# Nanobody variants against a salivary secreted peptide from Ditrysia

The target was a salivary secreted peptide from Ditrysia.

Target sequence: MRAFTVLLIACLLSACSAQSHDLSLGQLTYRDIVLYKINEYKYGFPFIVRTSEIEYPEPGQQNFAYISAIYVKDHYTDGNGGYPIVKSGGVGQKFVKLKLKSQRGHGFNFTVTIYGKY

Starting nanobody sequence: QVQLVESGGALVQPGGSLRLSCAASGFTFDDADMRWYRQAPGKEREWVAGIFLEIGLTSYEDSVKGRFTISRDDARNTVYLQMNSLKPEDTAVYYCAAFVYNRSRPGGPRPYWGQGTQVTVSS

Predicted structure:
């Protein structure tokens, strides 16, 4: 009875965290390292959609490692966070272009972490 | 300056348990991939276990799965290796390594190493 109730409460707390718009692509192995990490934040403006574009490698840089995984953590937990979109490249490639797009009237707060190996 | 200090190595009997600690300083803890390596006499250093601190994902070499557990204490910037059911072949110097992301160093992170702690499993 009490163990069953505790399990239900844990499921409800997990469901609350499902109001984040995380992106998780690819698979990590122990040989992978962090290739790139960036925090990207924009506060909301009434009536507008906010965007950011993330390029890895950054313009003028080179990357020789294949991307194994891409994790985008949405720090909003209330469903008002933006959406990460892969525009080109990604897992299995040596580059990626991401677009981070807010909901109208809202901002976003993301952490983008790219993993790979040489 | 990055510093890693291992501790907890000891002599134990087969079947025994030990907990190794790796205290880290000089970097943002969550930016690191922390790993344990070991080196037996006359052998090359080998990977044992690792944790990607950003996401909490752990991984283990096949021969230690189910016996070793890596964990963390963020308040103390410390990673642990709990070693259970120890065998004579686990005898080695155990090293902590940190792959610390630094955006201003292109080409990816290189590991920082601790000094090692000796684990001896013998009757």

All structures and binding outcomes below were predictions drawn from modelling and scoring the interface, and none was measured.

## 1. D33V

With D33V, the nanobody was predicted to bind far better than the starting design. In CDR1, D33 had only grazed target D32, I33 and V34, whereas valine packed against I33. Binder R35 also gained packing and a backbone hydrogen bond with target R31. A small hydrophobic side chain probably suited this nonpolar strand better than a carboxylate did. The substitution was carried forward.

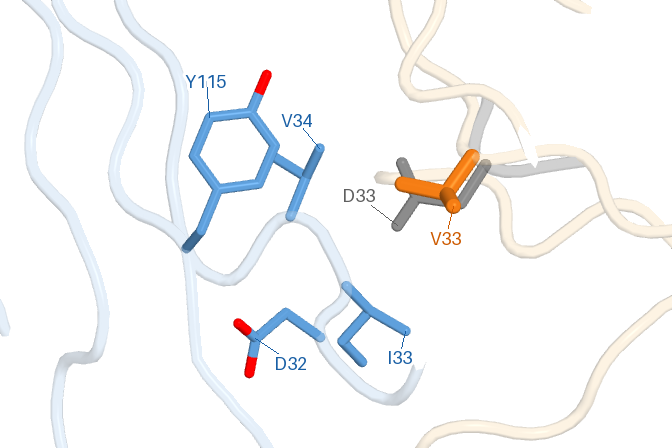
D33V beside target D32, I33, V34 and Y115, with the old side chain in gray, the new one in orange and target residues in blue. Here and below, any dashes link polar atoms that lie close in one sampled model; the text counts only contacts that most of the models share.

## 2. F99M

The modelled interaction became weaker with F99M, which was not kept. Both side chains at this CDR3 position lay against target I33, so no lost partner explained the result. The rigid phenyl ring may have fitted the isoleucine more snugly than flexible methionine.

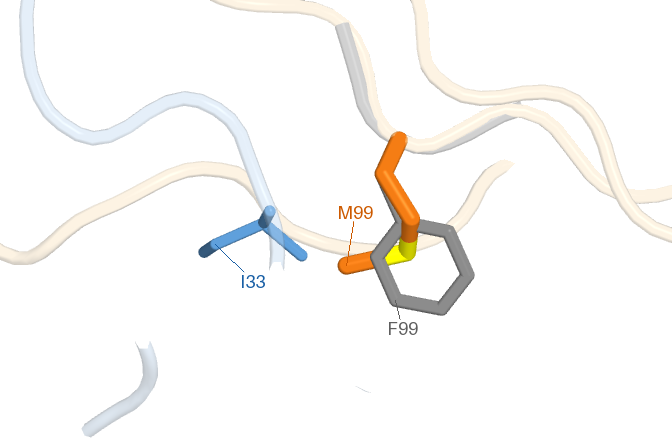
F99M beside target I33.

## 3. Y101H

Y101H was far inferior by the score and was discarded. In CDR3, Y101 had stretched along target V34, L35, Y36 and K37. Histidine packed against only V34 and Y36, although it hydrogen-bonded to the backbone of L35 and K37, and binder R103 gained contact with target Y36. The new polar bonds apparently could not replace broad hydrophobic coverage of the strand.

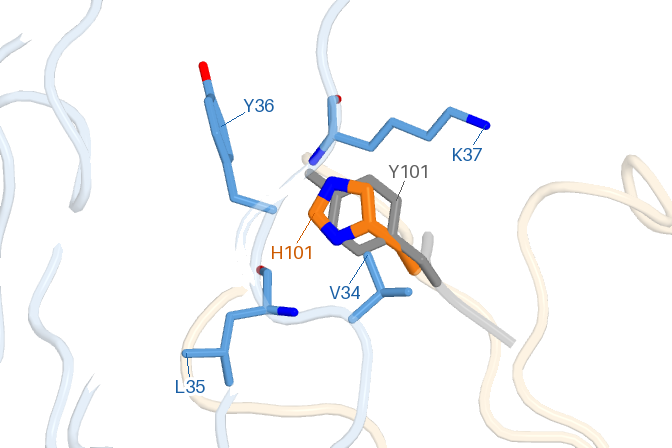
Y101H with target V34, L35, Y36 and K37.

## 4. Y101W/P109V

Predicted binding was essentially unchanged by Y101W/P109V, both in CDR3. Tryptophan preserved the packing along target V34 to K37 and added a hydrogen bond to the L35 backbone. Valine retained proline's contact with target Y118 and also reached target I33. The added contacts brought no net benefit, and the pair was not adopted.

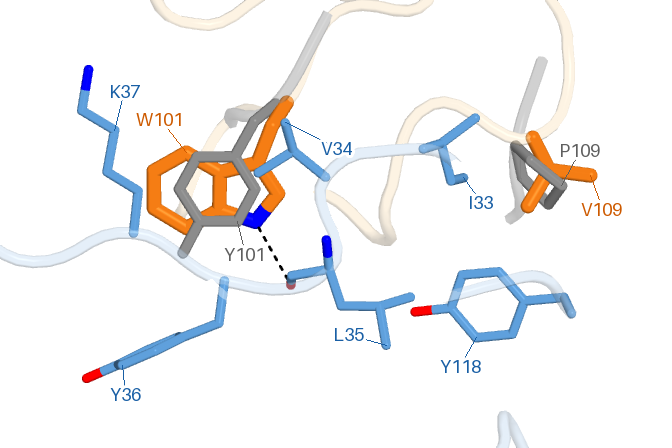
Y101W/P109V with target I33 to K37 and Y118.

## 5. R103H

R103H left the modelled interaction about as strong as before. In CDR3, arginine's salt bridge to target E58 gave way to histidine packing against target Y36. Either the bridge contributed little or the ring contact compensated for it. Arginine was retained.

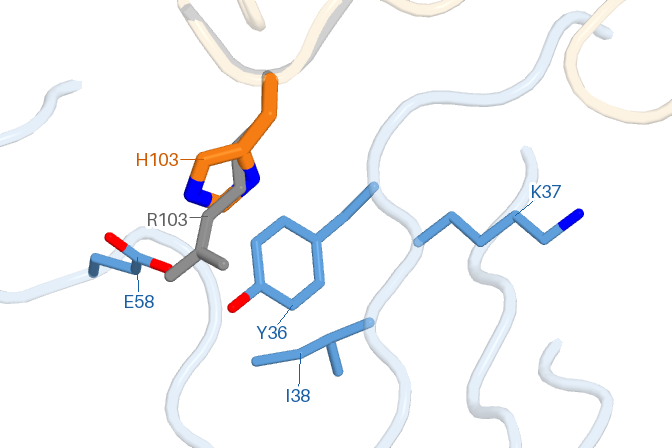
R103H near target Y36, K37, I38 and E58.

## 6. P109V

P109V alone was predicted to bind better and joined D33V in the best design so far. Proline and valine both rested against target Y118, so the contacts did not explain the gain. Replacing proline may have let CDR3 settle more favorably. The result suggested that Y101W had offset this benefit in step 4.

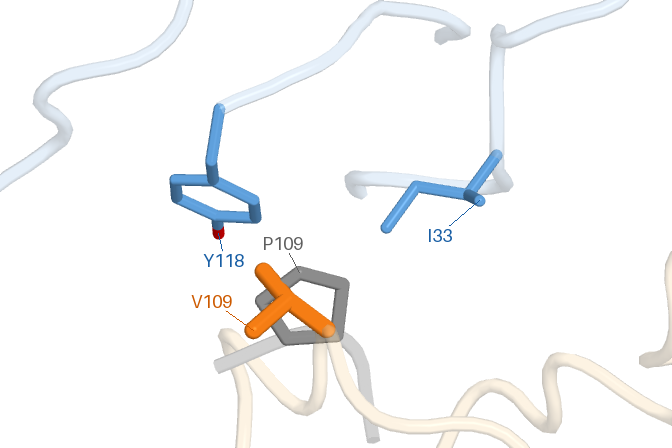
P109V with target I33 and Y118.

## 7. V33L/F99W

V33L/F99W made the modelled interaction much weaker, and neither substitution was kept. Both enlarged side chains still met target I33, but binder R35 lost its hydrogen bond to the backbone of target R31. Extra bulk from CDR1 and CDR3 around the same isoleucine may have crowded the site, though the two effects were not separated.

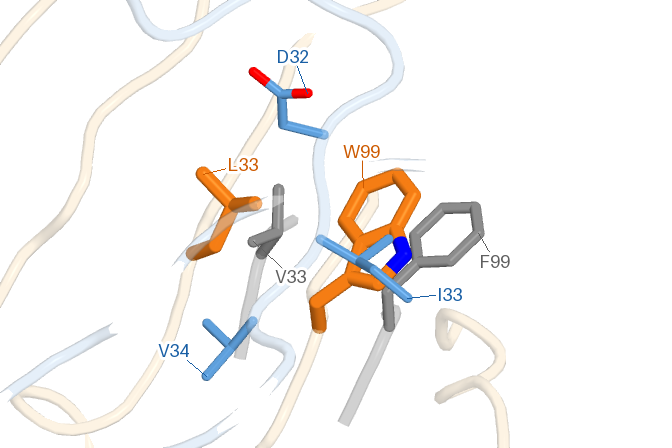
V33L/F99W around target D32, I33 and V34.

## 8. S59L/Y101M

By the score, S59L/Y101M was comparable to the best design so far. In CDR2, S59 had scarcely reached target Y30, while leucine packed against target T29. Methionine kept tyrosine's contacts with target V34, Y36 and K37 but not L35. Binder R103 traded its salt bridge with target E58 for a hydrogen bond to the K37 backbone, and binder V109 left target Y118. Gains and losses may have cancelled, and the pair was set aside.

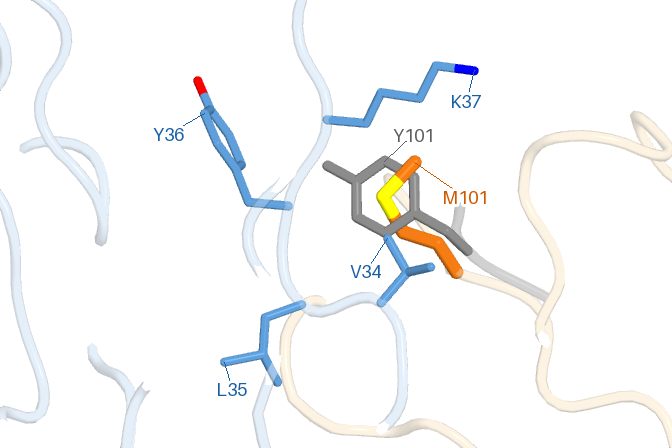
Y101M along target V34, L35, Y36 and K37.

## 9. R35K

The R35K variant was predicted to bind far worse. Arginine in CDR1 had hydrogen-bonded to the backbone of target Y30, R31 and D32 and packed against R31, whereas lysine kept only the bond to Y30. Since the charge was preserved, the loss probably reflected the ability of arginine's broad guanidinium group to engage several backbone carbonyls at once. R35 stayed.

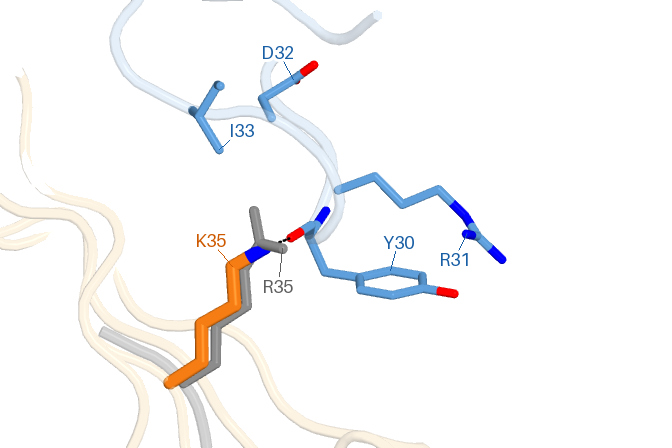
R35K beside target Y30, R31, D32 and I33.

## 10. F52Y

F52Y was inferior by the score and was dropped. Like phenylalanine, tyrosine at this CDR2 position packed against target L28, D32 and Y115. It added a hydrogen bond to the target T29 backbone, while binder V109 lost contact with target Y118. Accommodating the polar hydroxyl may have cost more than its bond returned.

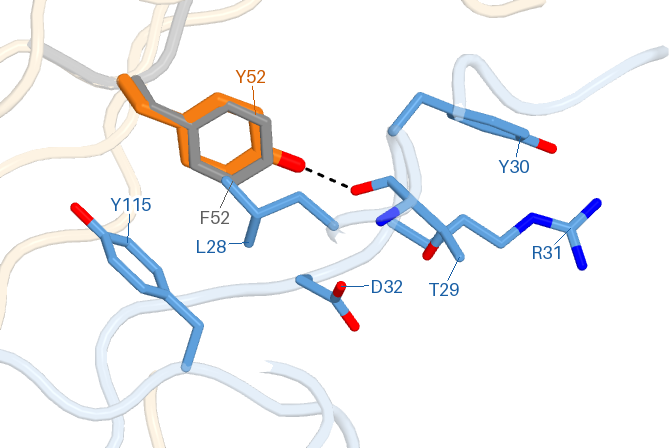
F52Y with target L28 to D32 and Y115.

## 11. D30Y/G107W

With D30Y/G107W, the modelled interaction grew weaker. Before and after the change, CDR1 position 30 only brushed target K37, and CDR3 position 107 only brushed target Y118. The backbone of binder P106 gained a hydrogen bond to Y118. Neither new ring found substantial packing, but the contacts gave no clear cause for the decline. Both substitutions were discarded.

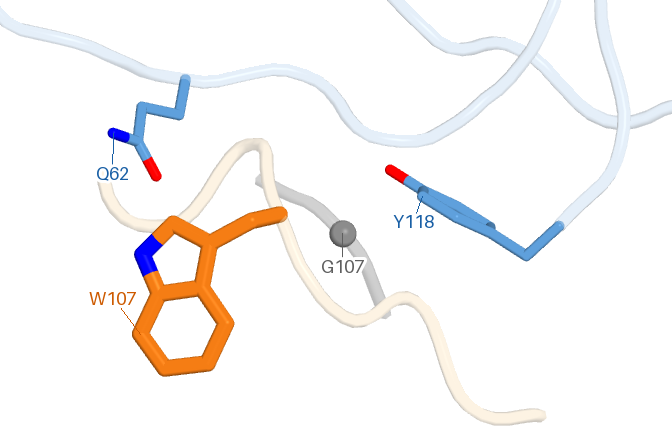
G107W near target Q62 and Y118.

## 12. D30I/R103G

D30I/R103G was predicted to bind far worse and was not retained. Binder position 30 lost its marginal contact with target K37, glycine removed the salt bridge to target E58, and binder V109 parted from target Y118. Meanwhile, binder D31 gained packing against target K37, and binder E54 gained hydrogen bonds to target T113 and Y115.

Because histidine had been tolerated at 103, the missing bridge alone seemed an insufficient explanation. Glycine offered no replacement contact and may have loosened CDR3, although D30I could also have contributed.

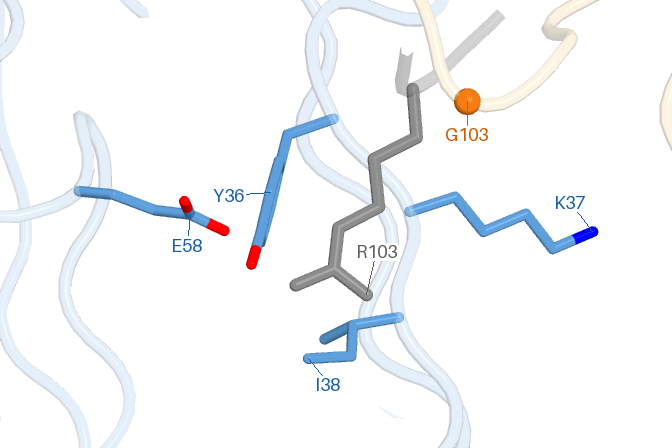
R103G with target Y36, K37, I38 and E58.

## 13. I55L/L57K

The CDR2 pair I55L/L57K was superior by the score and entered the best design so far. Leucine at 55 kept isoleucine's contact with target Y71 and extended to Y115, while lysine at 57 largely gave up the packing against target L28. Binder E54 gained packing against target T113 and hydrogen bonds to T113 and Y115. The loop may have seated better on these strands, but neither substitution could be credited alone.

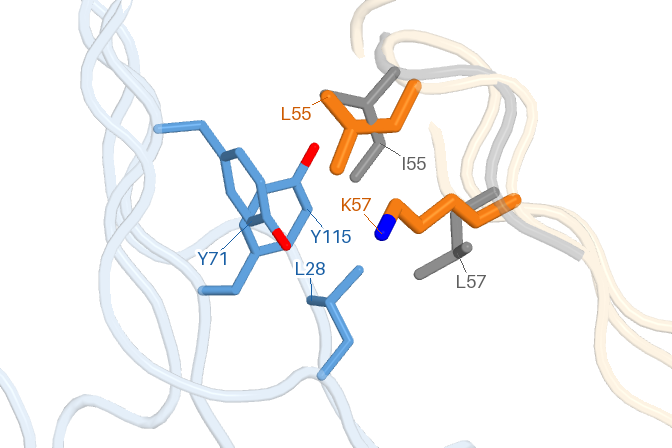
I55L/L57K beside target L28, Y71 and Y115.

## 14. V33Y/F52N

V33Y/F52N was predicted to bind far worse and was rejected. Binder V33 had packed against target I33, and binder F52 against target L28, D32 and Y115. The variant could not be placed reliably on the target, so its contacts were unknown. Crowding at 33 and loss of hydrophobic surface at 52 were plausible but unconfirmed causes.

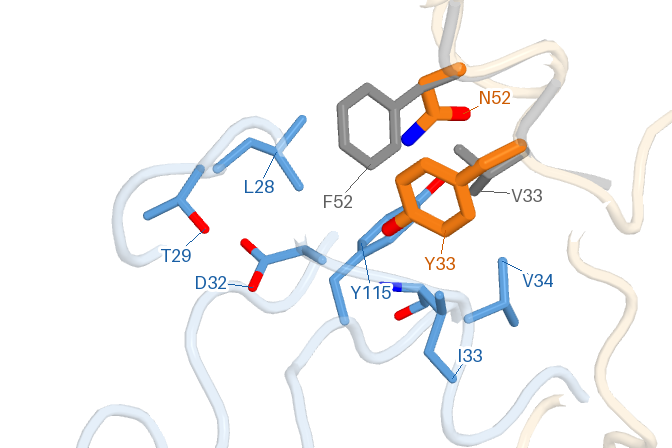
V33Y/F52N superimposed on the earlier design's pose, with target L28, T29, D32, I33, V34 and Y115.

## 15. L55I/S59I

L55I/S59I strengthened the modelled interaction, and both substitutions were carried forward. The restored isoleucine at 55 kept contact with target Y71 and Y115. At 59, isoleucine packed against target T29 and Y30, where serine had only skimmed Y30. Binder E54 lost its hydrogen bonds to target T113 and Y115, suggesting that they were dispensable. Added nonpolar contact at 59 was a plausible source of the gain, although it was not tested alone.

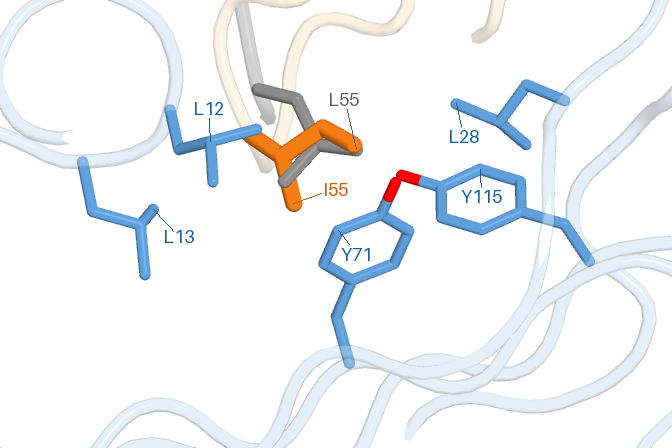
L55I with target L12, L13, L28, Y71 and Y115.

## 16. G56D

G56D made no appreciable difference to predicted binding. Neither glycine nor aspartate at this CDR2 position made lasting contact with the target, which probably explained why the charge was tolerated. Neighboring binder K57 gained packing against target Y71. The substitution was not adopted.

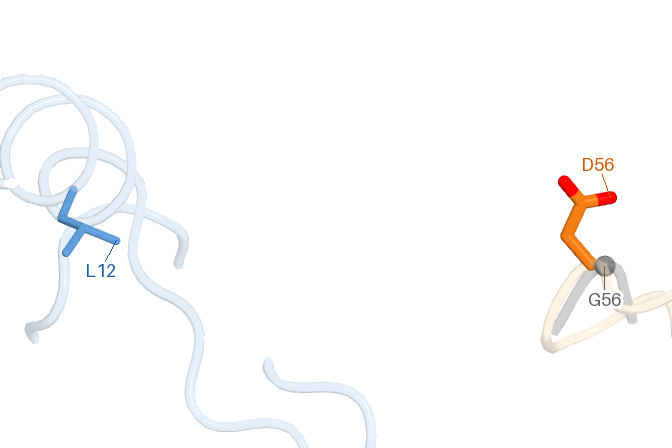
G56D shown with target L12.

## Final design and the target's preferences

The best design overall came from step 15 and carried D33V/L57K/S59I/P109V. It was predicted to bind far better than the starting nanobody, and its interface was modelled with confidence.

Final nanobody sequence: QVQLVESGGALVQPGGSLRLSCAASGFTFDDAVMRWYRQAPGKEREWVAGIFLEIGKTIYEDSVKGRFTISRDDARNTVYLQMNSLKPEDTAVYYCAAFVYNRSRPGGVRPYWGQGTQVTVSS

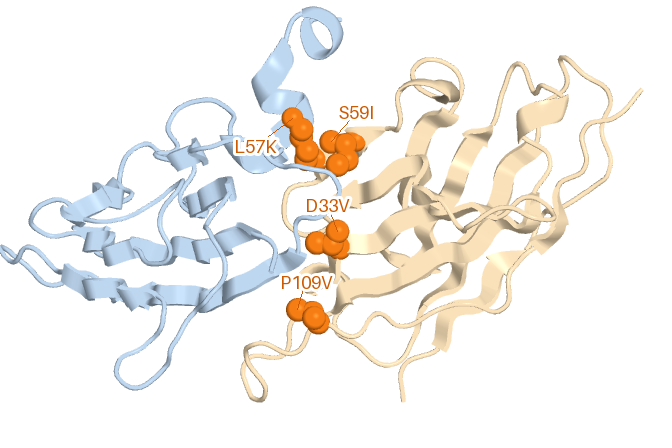
The whole final complex, with the target in pale blue, the binder in pale orange and side chains that differ from the start as orange spheres.

The predictions favored closely fitted hydrophobic coverage of the target strand from I33 to K37. Binder V33, F99 and V109 converged on target I33, and each valine was beneficial as a single substitution. Binder position 101 appeared to need a large, mostly nonpolar side chain along the rest of that stretch, a role tyrosine filled well.

At the target loop from L28 to D32, the models favored arginine at binder position 35 for backbone hydrogen bonds and phenylalanine at 52 for packing. Binder W47, K57 and I59 also lay against this loop, while aliphatic I55 covered target Y71 and Y115. Support for K57 and I59 came only from paired substitutions. Binder D31 and E54 formed salt bridges with target K37 but were never varied, and the bridge from binder R103 to target E58 appeared replaceable.

The predictions disfavored aspartate at binder position 33, lysine at 35, tyrosine at 52, methionine at 99 and histidine at 101. They also disfavored enlarging 33 and 99 together, placing large aromatics at peripheral positions 30 and 107 together, and the pairs D30I/R103G and V33Y/F52N. Overall, they favored snug nonpolar packing with the R35 backbone bonds intact, whereas extra hydrogen bonds elsewhere brought no reliable gain.